The target is a ubiquitin-like protein from an unclassified Luteibacter.

Target sequence: MQIFINMLSGKQLALEVEPDTTVDEVKSKIADKEGLPTDRQRLLLPGGKGVLEDGKTLSSYGIGLDAKINLDVKRSRES

Starting nanobody, numbered sequentially along the chain: EVQLVESGGGLVQPGGSLRLSCTTSTSISSILNMGWYRQAPGKQRELVASINRLGYINYADSMKGRFTISRDNARNTVFLEMNNLTTEDTAVYYCNALARLRGERAKNYWGQGTQVTVSS

Co-folded model of the target and the binder:
């Protein structure tokens, strides 16, 4: 299934994933495509309701087909 | 197995409104996300709107402001209110549920679809 990562640059990245894909696996896919180290990535659901935790599956957050996930840099969104 | 039953489709004039309903056969506690997708002839299936168990809502950009998704947890039902419809909204609308049944991996389940036709 496909999900979309909204980056701070305004770019939207499409990733192929499964419901049981983990958050840290998503971060690895982003690193492979964009060069941003996984330890600098913070993934958020729209509306700022919480940070997605490594080791948790996408399905544990109810993330489904064509979901949008925001990518933020850990240091409080510094540019 | 999760079964999803869509209703509320039909023929409507441009500028009209419809309300779609989707009821699931399983307990709401097993449902992680529910959403509406549509497929017009010759096109790929696309997200319309979804709502997860925590209440986060995701709309396709082109549907924002015209379509509203809501959920009735007591009735295991998700709704899609569609307003100001145009011929471009003509499609089969499918309900999808992301569910984790006891002892299984989370899976996506699909309804049979309900036809929405916007025609003058």
């Amino acid at each position: 299934m496909q999900i979309f990562i909204n980056m701070l640059s305004g770019k939207q990245l499409a990733l192929e994933v499964e419901p049981d894909t983990t958050v840290d696996e998503v971060k690895s896919k982003i690193a492979d495509k964009e060069g941003l180290p996984t330890d600098r990535q913070r993934l958020l659901l729209p509306g700022g309701k919480g940070v997605l935790e490594d080791g948790k599956t996408l399905s544990s957050y109810g993330i489904g087909l064509d979901a949008k996930i925001n990518l933020d840099v850990k240091r409080s969104r510094e540019s | 197995e999760v079964q999803l039953v869509e209703s509320g489709g039909g023929l409507v004039q441009p500028g009209g409104s419809l309300r779609l309903s989707c009821t699931t056969s399983t307990s709401i506690s097993s449902i992680l996300n529910m959403g509406w997708y549509r497929q017009a002839p010759g096109k790929q299936r696309e997200l319309v709107a979804s709502i997860n168990r925590l209440g986060y809502i995701n709309y396709a950009d082109s549907m924002k402001g015209r379509f509203t998704i809501s959920r009735d947890n007591a009735r295991n039902t998700v709704f899609l209110e569609m307003n100001n419809l145009t011929t471009e909204d003509t499609a089969v609308y499918y309900c999808n549920a992301l569910a984790r049944l006891r002892g299984e991996r989370a899976k996506n389940y699909w309804g049979q679809g309900t036809q929405v036709t916007v025609s003058s």

The structures and binding effects described here all come from computation, not from measurement.

## Trial 1: N52S and R53F

Together, N52S and R53F were predicted to make the binder far superior to the starting design, the initial reference. The start could not be placed confidently on the target. Now Ser52, in CDR2, rested against target Gly62, and Phe53 lay over target Ser60 and Gly62. Glycine leaves backbone exposed, which plausibly suits a flat ring, although neither substitution was tested alone. This variant became the reference.

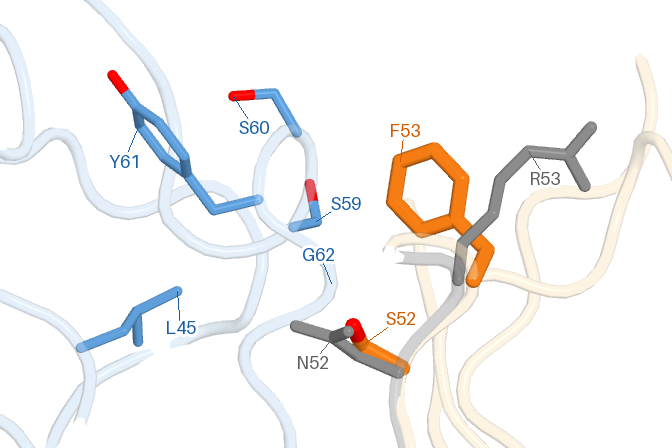
R53F and N52S near target Ser60, Tyr61 and Gly62, with old side chains gray, new ones orange and target residues blue. Dashes in these pictures mark polar contacts in a single prediction; the text counts only contacts that most of the models share.

## Trial 2: F53N and A106G

According to the prediction, F53N with A106G made the binder far worse at holding the target. Asn53 kept none of the phenylalanine's contacts. In CDR3, Ala106 had made a backbone hydrogen bond to target Asp20, whereas Gly106 only grazed Pro19 and Asp20. Lost packing and a floppier loop could both have contributed.

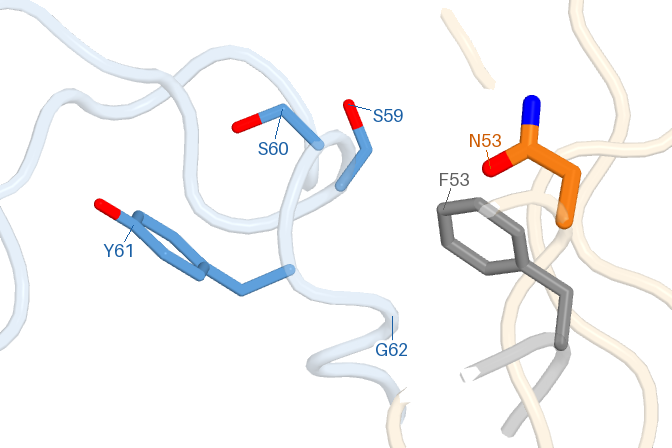
F53N beside target Ser60 and Gly62.

## Trial 3: N58K and R100Y

The N58K and R100Y variant was expected to lose much of its affinity, and it had no dependable docked position. Arg100, in CDR3, had formed a salt bridge with target Asp20 and a hydrogen bond to Ser59; uncharged tyrosine cannot supply that bridge. Asn58, in CDR2, had only brushed target Asp66, Ala67 and Lys68, where a lysine might meet repulsion from Lys68.

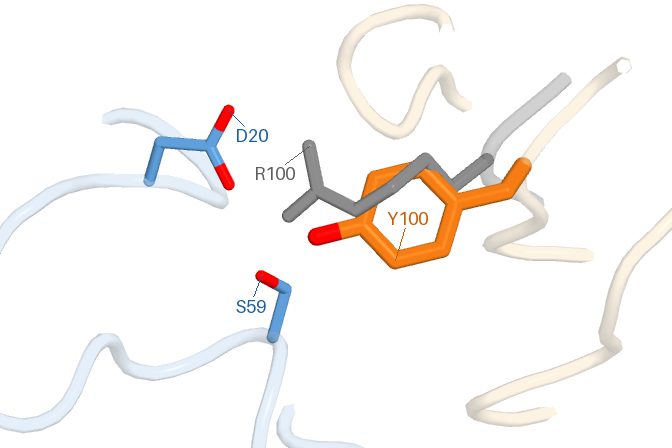
R100Y near target Asp20 and Ser59, with the variant overlaid on the reference's pose.

## Trial 4: Y56T and N108K

Against the reference, Y56T with N108K likely lost on binding by a wide margin. No reliable complex emerged. Tyr56, in CDR2, had leaned on target Leu45 and Lys49, which threonine may be too short to reach. Lys108 brought a charge into CDR3 where asparagine had skimmed the nonpolar target residues Met1, Pro19 and Leu65.

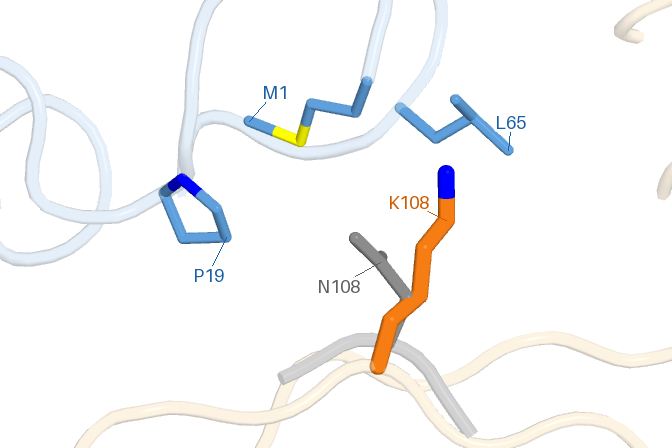
N108K near target Met1, Pro19 and Leu65, with the variant overlaid on the reference's pose.

## Trial 5: L32E and R105E

Modelling L32E with R105E suggested much poorer binding, and left the binder's placement uncertain. Leu32, in CDR1, had sat against target Ser59, while Arg105, in CDR3, had lightly touched target Asp20. Adding negative charge near that aspartate was probably unfavorable, and burying a glutamate against Ser59 may also have been costly.

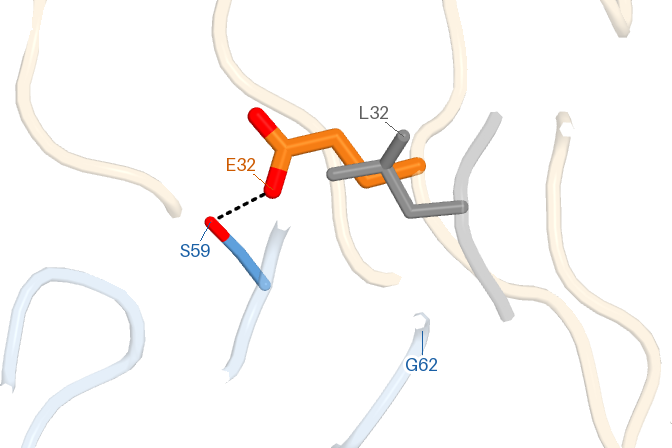
L32E beside target Ser59 and Gly62.

## Trial 6: S52L and R100K

Applied to this binder, S52L and R100K were predicted to be strongly detrimental to binding. The model found no convincing arrangement. A branched leucine may have crowded the spot where Ser52 met target Gly62. Lysine kept the charge of Arg100 but lacked its broad guanidinium group, which can engage target Asp20 and Ser59 at once.

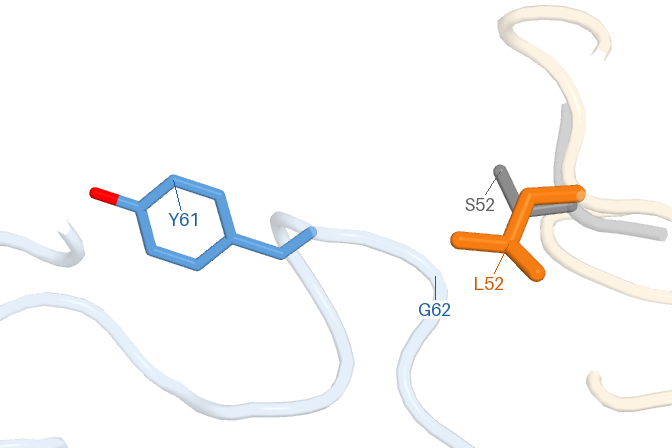
S52L beside target Tyr61 and Gly62.

## Trial 7: L98Y and R105Y

In terms of binding, L98Y and R105Y presumably made the binder far inferior to the reference. Its position on the target was again unresolved. Leu98, in CDR3, had nestled against target Pro19 and Ser59, a space perhaps too tight for tyrosine. The other substitution removed a positive charge near target Asp20.

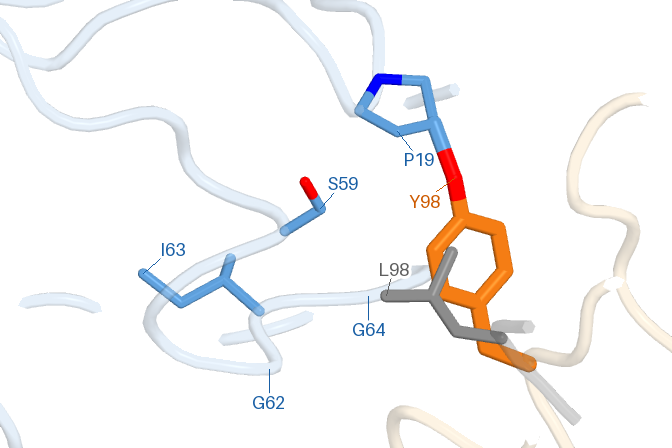
L98Y among target Pro19, Ser59 and Gly62.

## Trial 8: L54A and Y56L

The prediction had L54A with Y56L holding the target far less well. Ala54, in CDR2, gave up the leucine's contact with target Tyr61, and Leu56 retained target Lys49 but not Leu45. Binder Ser52 and Phe53 also came away from the target, suggesting that the contacts along this loop support one another.

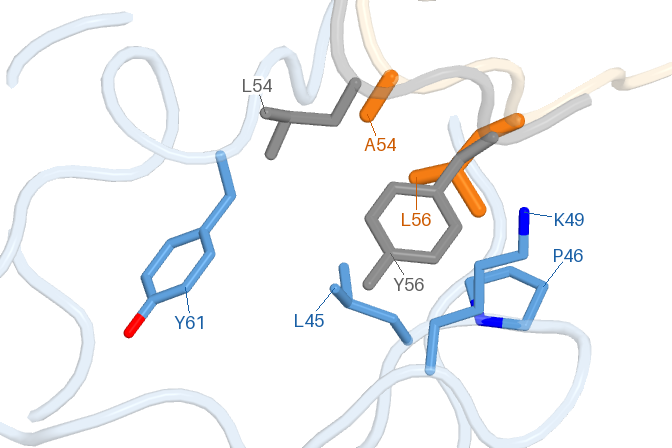
Y56L and L54A near target Leu45, Lys49 and Tyr61.

## Trial 9: L32T and Y59F

The L32T and Y59F variant was expected to keep roughly the same affinity. Thr32 traded packing against target Ser59 for a hydrogen bond to its backbone. Binder Phe59, in CDR2, bonded through its own backbone to target Lys68, which the tyrosine had only grazed. Losses elsewhere, including binder Leu54's contact with target Tyr61, may have offset these gains. Neither substitution was carried forward.

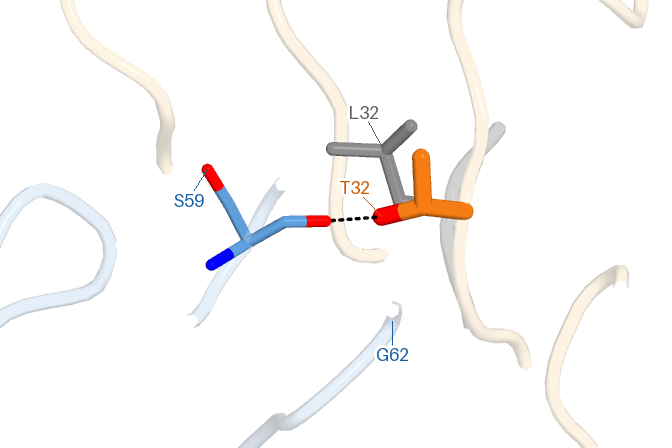
L32T beside target Ser59 and Gly62.

## Trial 10: N58T and L98I

Compared with the reference, N58T with L98I likely lost heavily on binding. Ile98 still met target Pro19 and Ser59, and Thr58 picked up target Pro46, so the local contacts did not explain the result. However, binder Phe53, Leu54 and Tyr56 lost target Gly62, Tyr61 and Lys49 respectively, hinting that CDR2 had shifted.

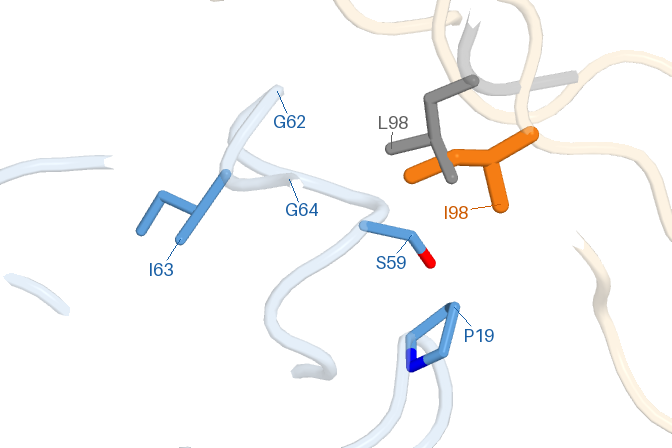
L98I among target Pro19, Ser59 and Gly62.

## Trial 11: L98Y and R100Q

Evaluating L98Y with R100Q pointed to much poorer predicted binding, with no trustworthy complex. Tyrosine again replaced the leucine lying against target Pro19 and Ser59. Glutamine can donate hydrogen bonds, but it could not reproduce the charge pairing of Arg100 with target Asp20. Either change might have been enough.

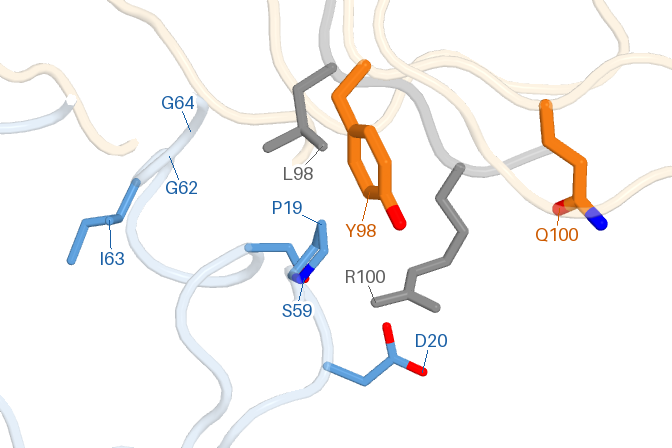
L98Y and R100Q near target Pro19, Asp20 and Ser59.

## Trial 12: S52Q and A106G

In this binder, S52Q and A106G were predicted to be detrimental to binding. Gln52 stayed against target Gly62, but its neighbors Phe53, Leu54 and Tyr56 lost target Ser60, Tyr61 and Leu45, perhaps displaced by the longer side chain. Gly106 again lacked the backbone hydrogen bond to target Asp20. New packing by CDR3 evidently did not compensate.

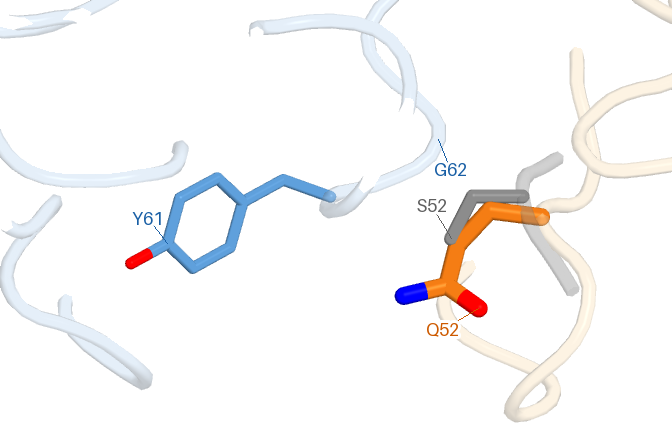
S52Q beside target Tyr61 and Gly62.

## Trial 13: Y56P and R100Y

For binding the target, Y56P with R100Y presumably left the binder inferior to the reference. Neither new residue made a lasting contact, so Pro56 gave up target Leu45 and Lys49, and Tyr100 gave up Asp20 and Ser59. Binder Arg105 took over the salt bridge to Asp20, possibly softening the loss, though Ala106 lost its hydrogen bond there.

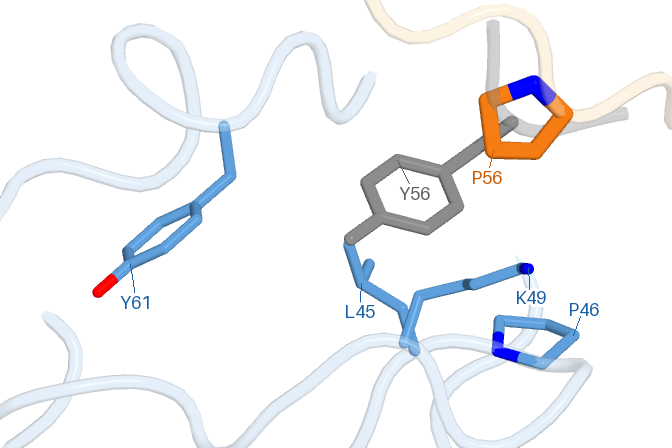
Y56P near target Leu45, Pro46 and Lys49.

## Trial 14: L32N and S52G

By the prediction, L32N and S52G made the binder worse at holding the target. Asn32 kept contact with target Ser59 and added a hydrogen bond to its backbone, but binder Arg100 lost its own bond to that serine. Gly52, having no side chain, scarcely reached target Gly62, and binder Tyr56 left Lys49. The new hydrogen bond apparently did not cover these losses.

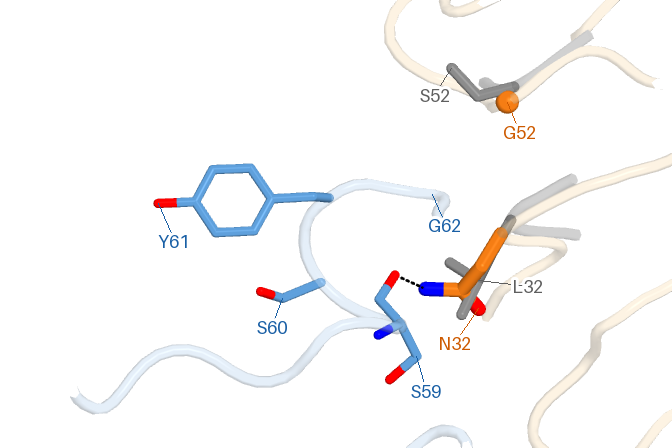
L32N and S52G near target Ser59, Tyr61 and Gly62.

## Trial 15: Y56G and R100S

The variant carrying Y56G and R100S was expected to lose affinity. Gly56 no longer reached target Leu45 or Lys49, and Ser100 reached neither Asp20 nor Ser59. As in trial 13, binder Arg105 paired with Asp20 while Ala106 let go, suggesting that the second arginine offered only partial cover.

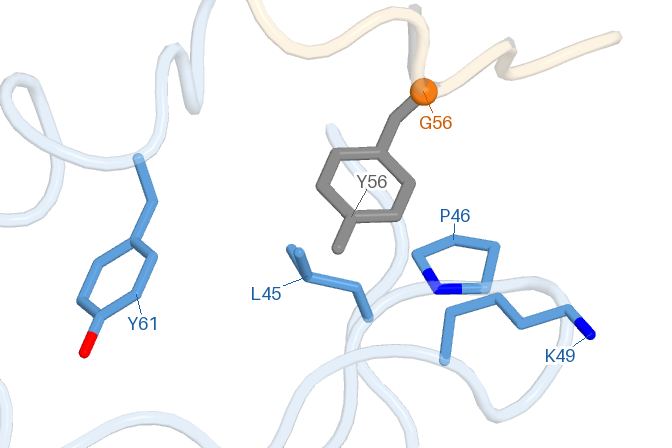
Y56G near target Leu45, Pro46 and Lys49.

## Trial 16: R105Y and N108H

Set against the reference, R105Y with N108H likely lost badly on binding. His108 sat more firmly than asparagine had, contacting target Met1, Gly64 and Leu65. But Tyr105 made no steady contact, binder Ala106 lost its bond to target Asp20, and Tyr56 lost Lys49. Arg105 may have mattered more than its light touch on Asp20 implied.

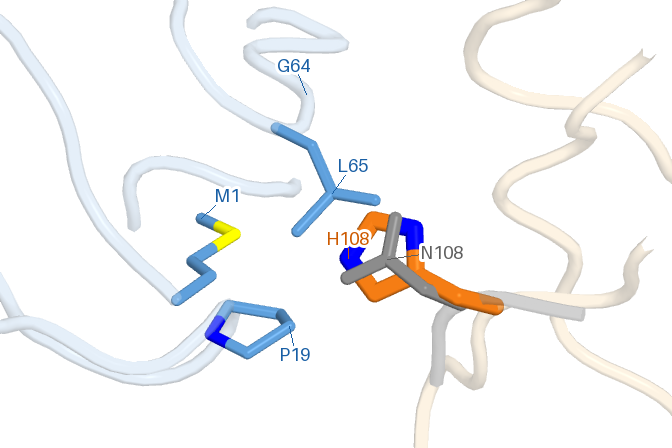
N108H near target Met1, Gly64 and Leu65.

## Trial 17: Y56I and N108Q

Modelling Y56I with N108Q suggested better binding. Ile56 kept target Leu45 and Lys49 and added Pro46, while binder Phe53 gained target Tyr61 and framework Tyr37 lost Asp66. Gln108, like the asparagine, touched the target only lightly. Since leucine and threonine had not helped at 56, isoleucine's combination of size and branching may have suited this nonpolar patch, though its effect was not isolated. This variant became the reference.

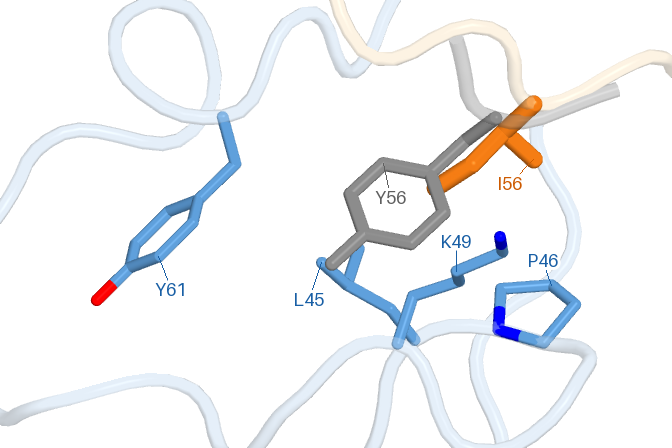
Y56I near target Leu45, Pro46 and Lys49.

## Trial 18: L98V and R105S

Applied to the new reference, L98V and R105S were predicted to harm binding. The shorter Val98 kept target Pro19 but lost Ser59. Ser105 still brushed target Asp20, though without a complementary charge. Added contacts from binder Asn33, Tyr37 and Gln108 seemingly did not make up the difference.

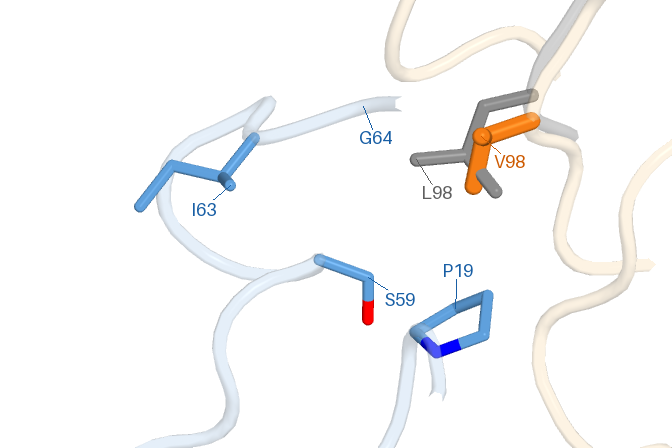
L98V near target Pro19 and Ser59.

## Trial 19: N33F and S52N

In terms of binding, N33F and S52N presumably made the binder superior to the reference. In CDR1, Phe33 exchanged a hydrogen bond to the backbone of target Gly62 for packing across Gly62 and Gly64. Asn52 stayed against Gly62 and hydrogen-bonded to the backbone of Tyr61 and Gly62, plausibly satisfying what Asn33 had released. Binder Gln108 settled against target Met1, while Tyr59 lost a backbone bond to Lys68. Both substitutions were kept. Asn52 had been present in the starting design, so its value probably depended on its neighbors.

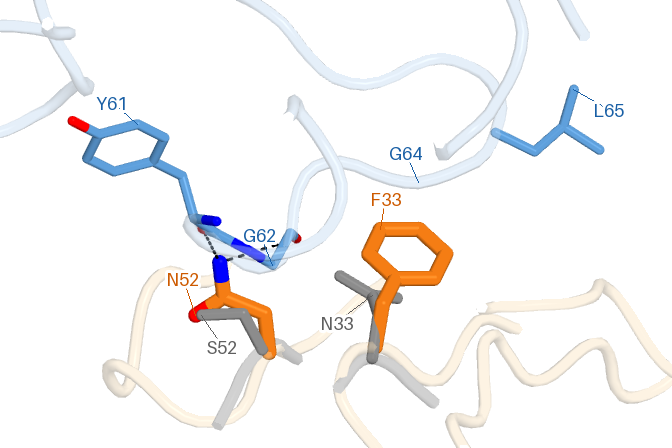
N33F and S52N near target Tyr61, Gly62 and Gly64.

## The resulting design

The design from trial 19 was the best overall, differing from the start by N33F, R53F, Y56I and N108Q. It was predicted to bind far better than the start, with moderate confidence in the modelled interface.

Final sequence: EVQLVESGGGLVQPGGSLRLSCTTSTSISSILFMGWYRQAPGKQRELVASINFLGIINYADSMKGRFTISRDNARNTVFLEMNNLTTEDTAVYYCNALARLRGERAKQYWGQGTQVTVSS

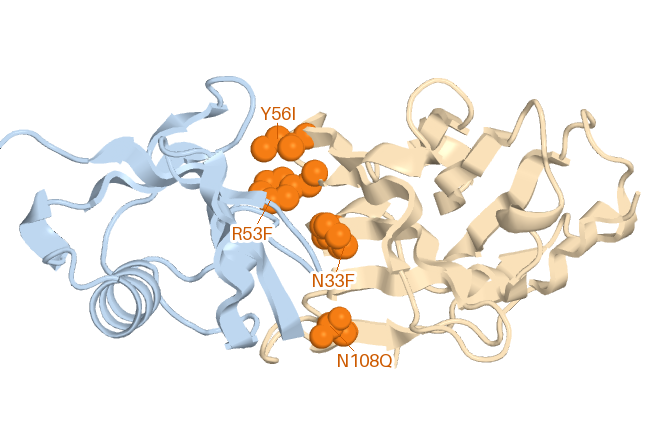
The whole final complex, with the target pale blue, the binder pale orange and side chains that differ from the start as orange spheres.

## What this target wants from a binder

The predictions favored covering the target's stretch from Ser59 to Leu65 with nonpolar side chains while satisfying its exposed backbone. On the binder, that meant aromatic rings at 33 and 53 over the glycine-rich surface, leucine at 54 against Tyr61, and asparagine at 52 for backbone hydrogen bonds. Isoleucine at 56 suited target Leu45, Pro46 and Lys49, and leucine at 98 spanned Pro19 and Ser59. Binder position 32, against Ser59, appeared to accept either leucine or threonine.

The models also favored positive charge near target Asp20. In the final design, binder Arg105 made that salt bridge and Arg100 hydrogen-bonded to Ser59. Framework residues contributed too, with Tyr37 and Trp110 against target Leu65 and Leu47 against Asp66. At the edges, binder Asn58 met target Asp66 and Lys68, and Gln108 met Met1.

Because substitutions always came in pairs, the cautions are inferences. The predictions argued against replacing either arginine, exchanging Leu98 for tyrosine, isoleucine or valine, shrinking the side chains at 53, 54 or 56 until they lost contact, and placing glycine at 106 or leucine, glutamine or glycine at 52. An added local contact was generally not enough when it came at the expense of CDR2 packing or the bonds to target Asp20.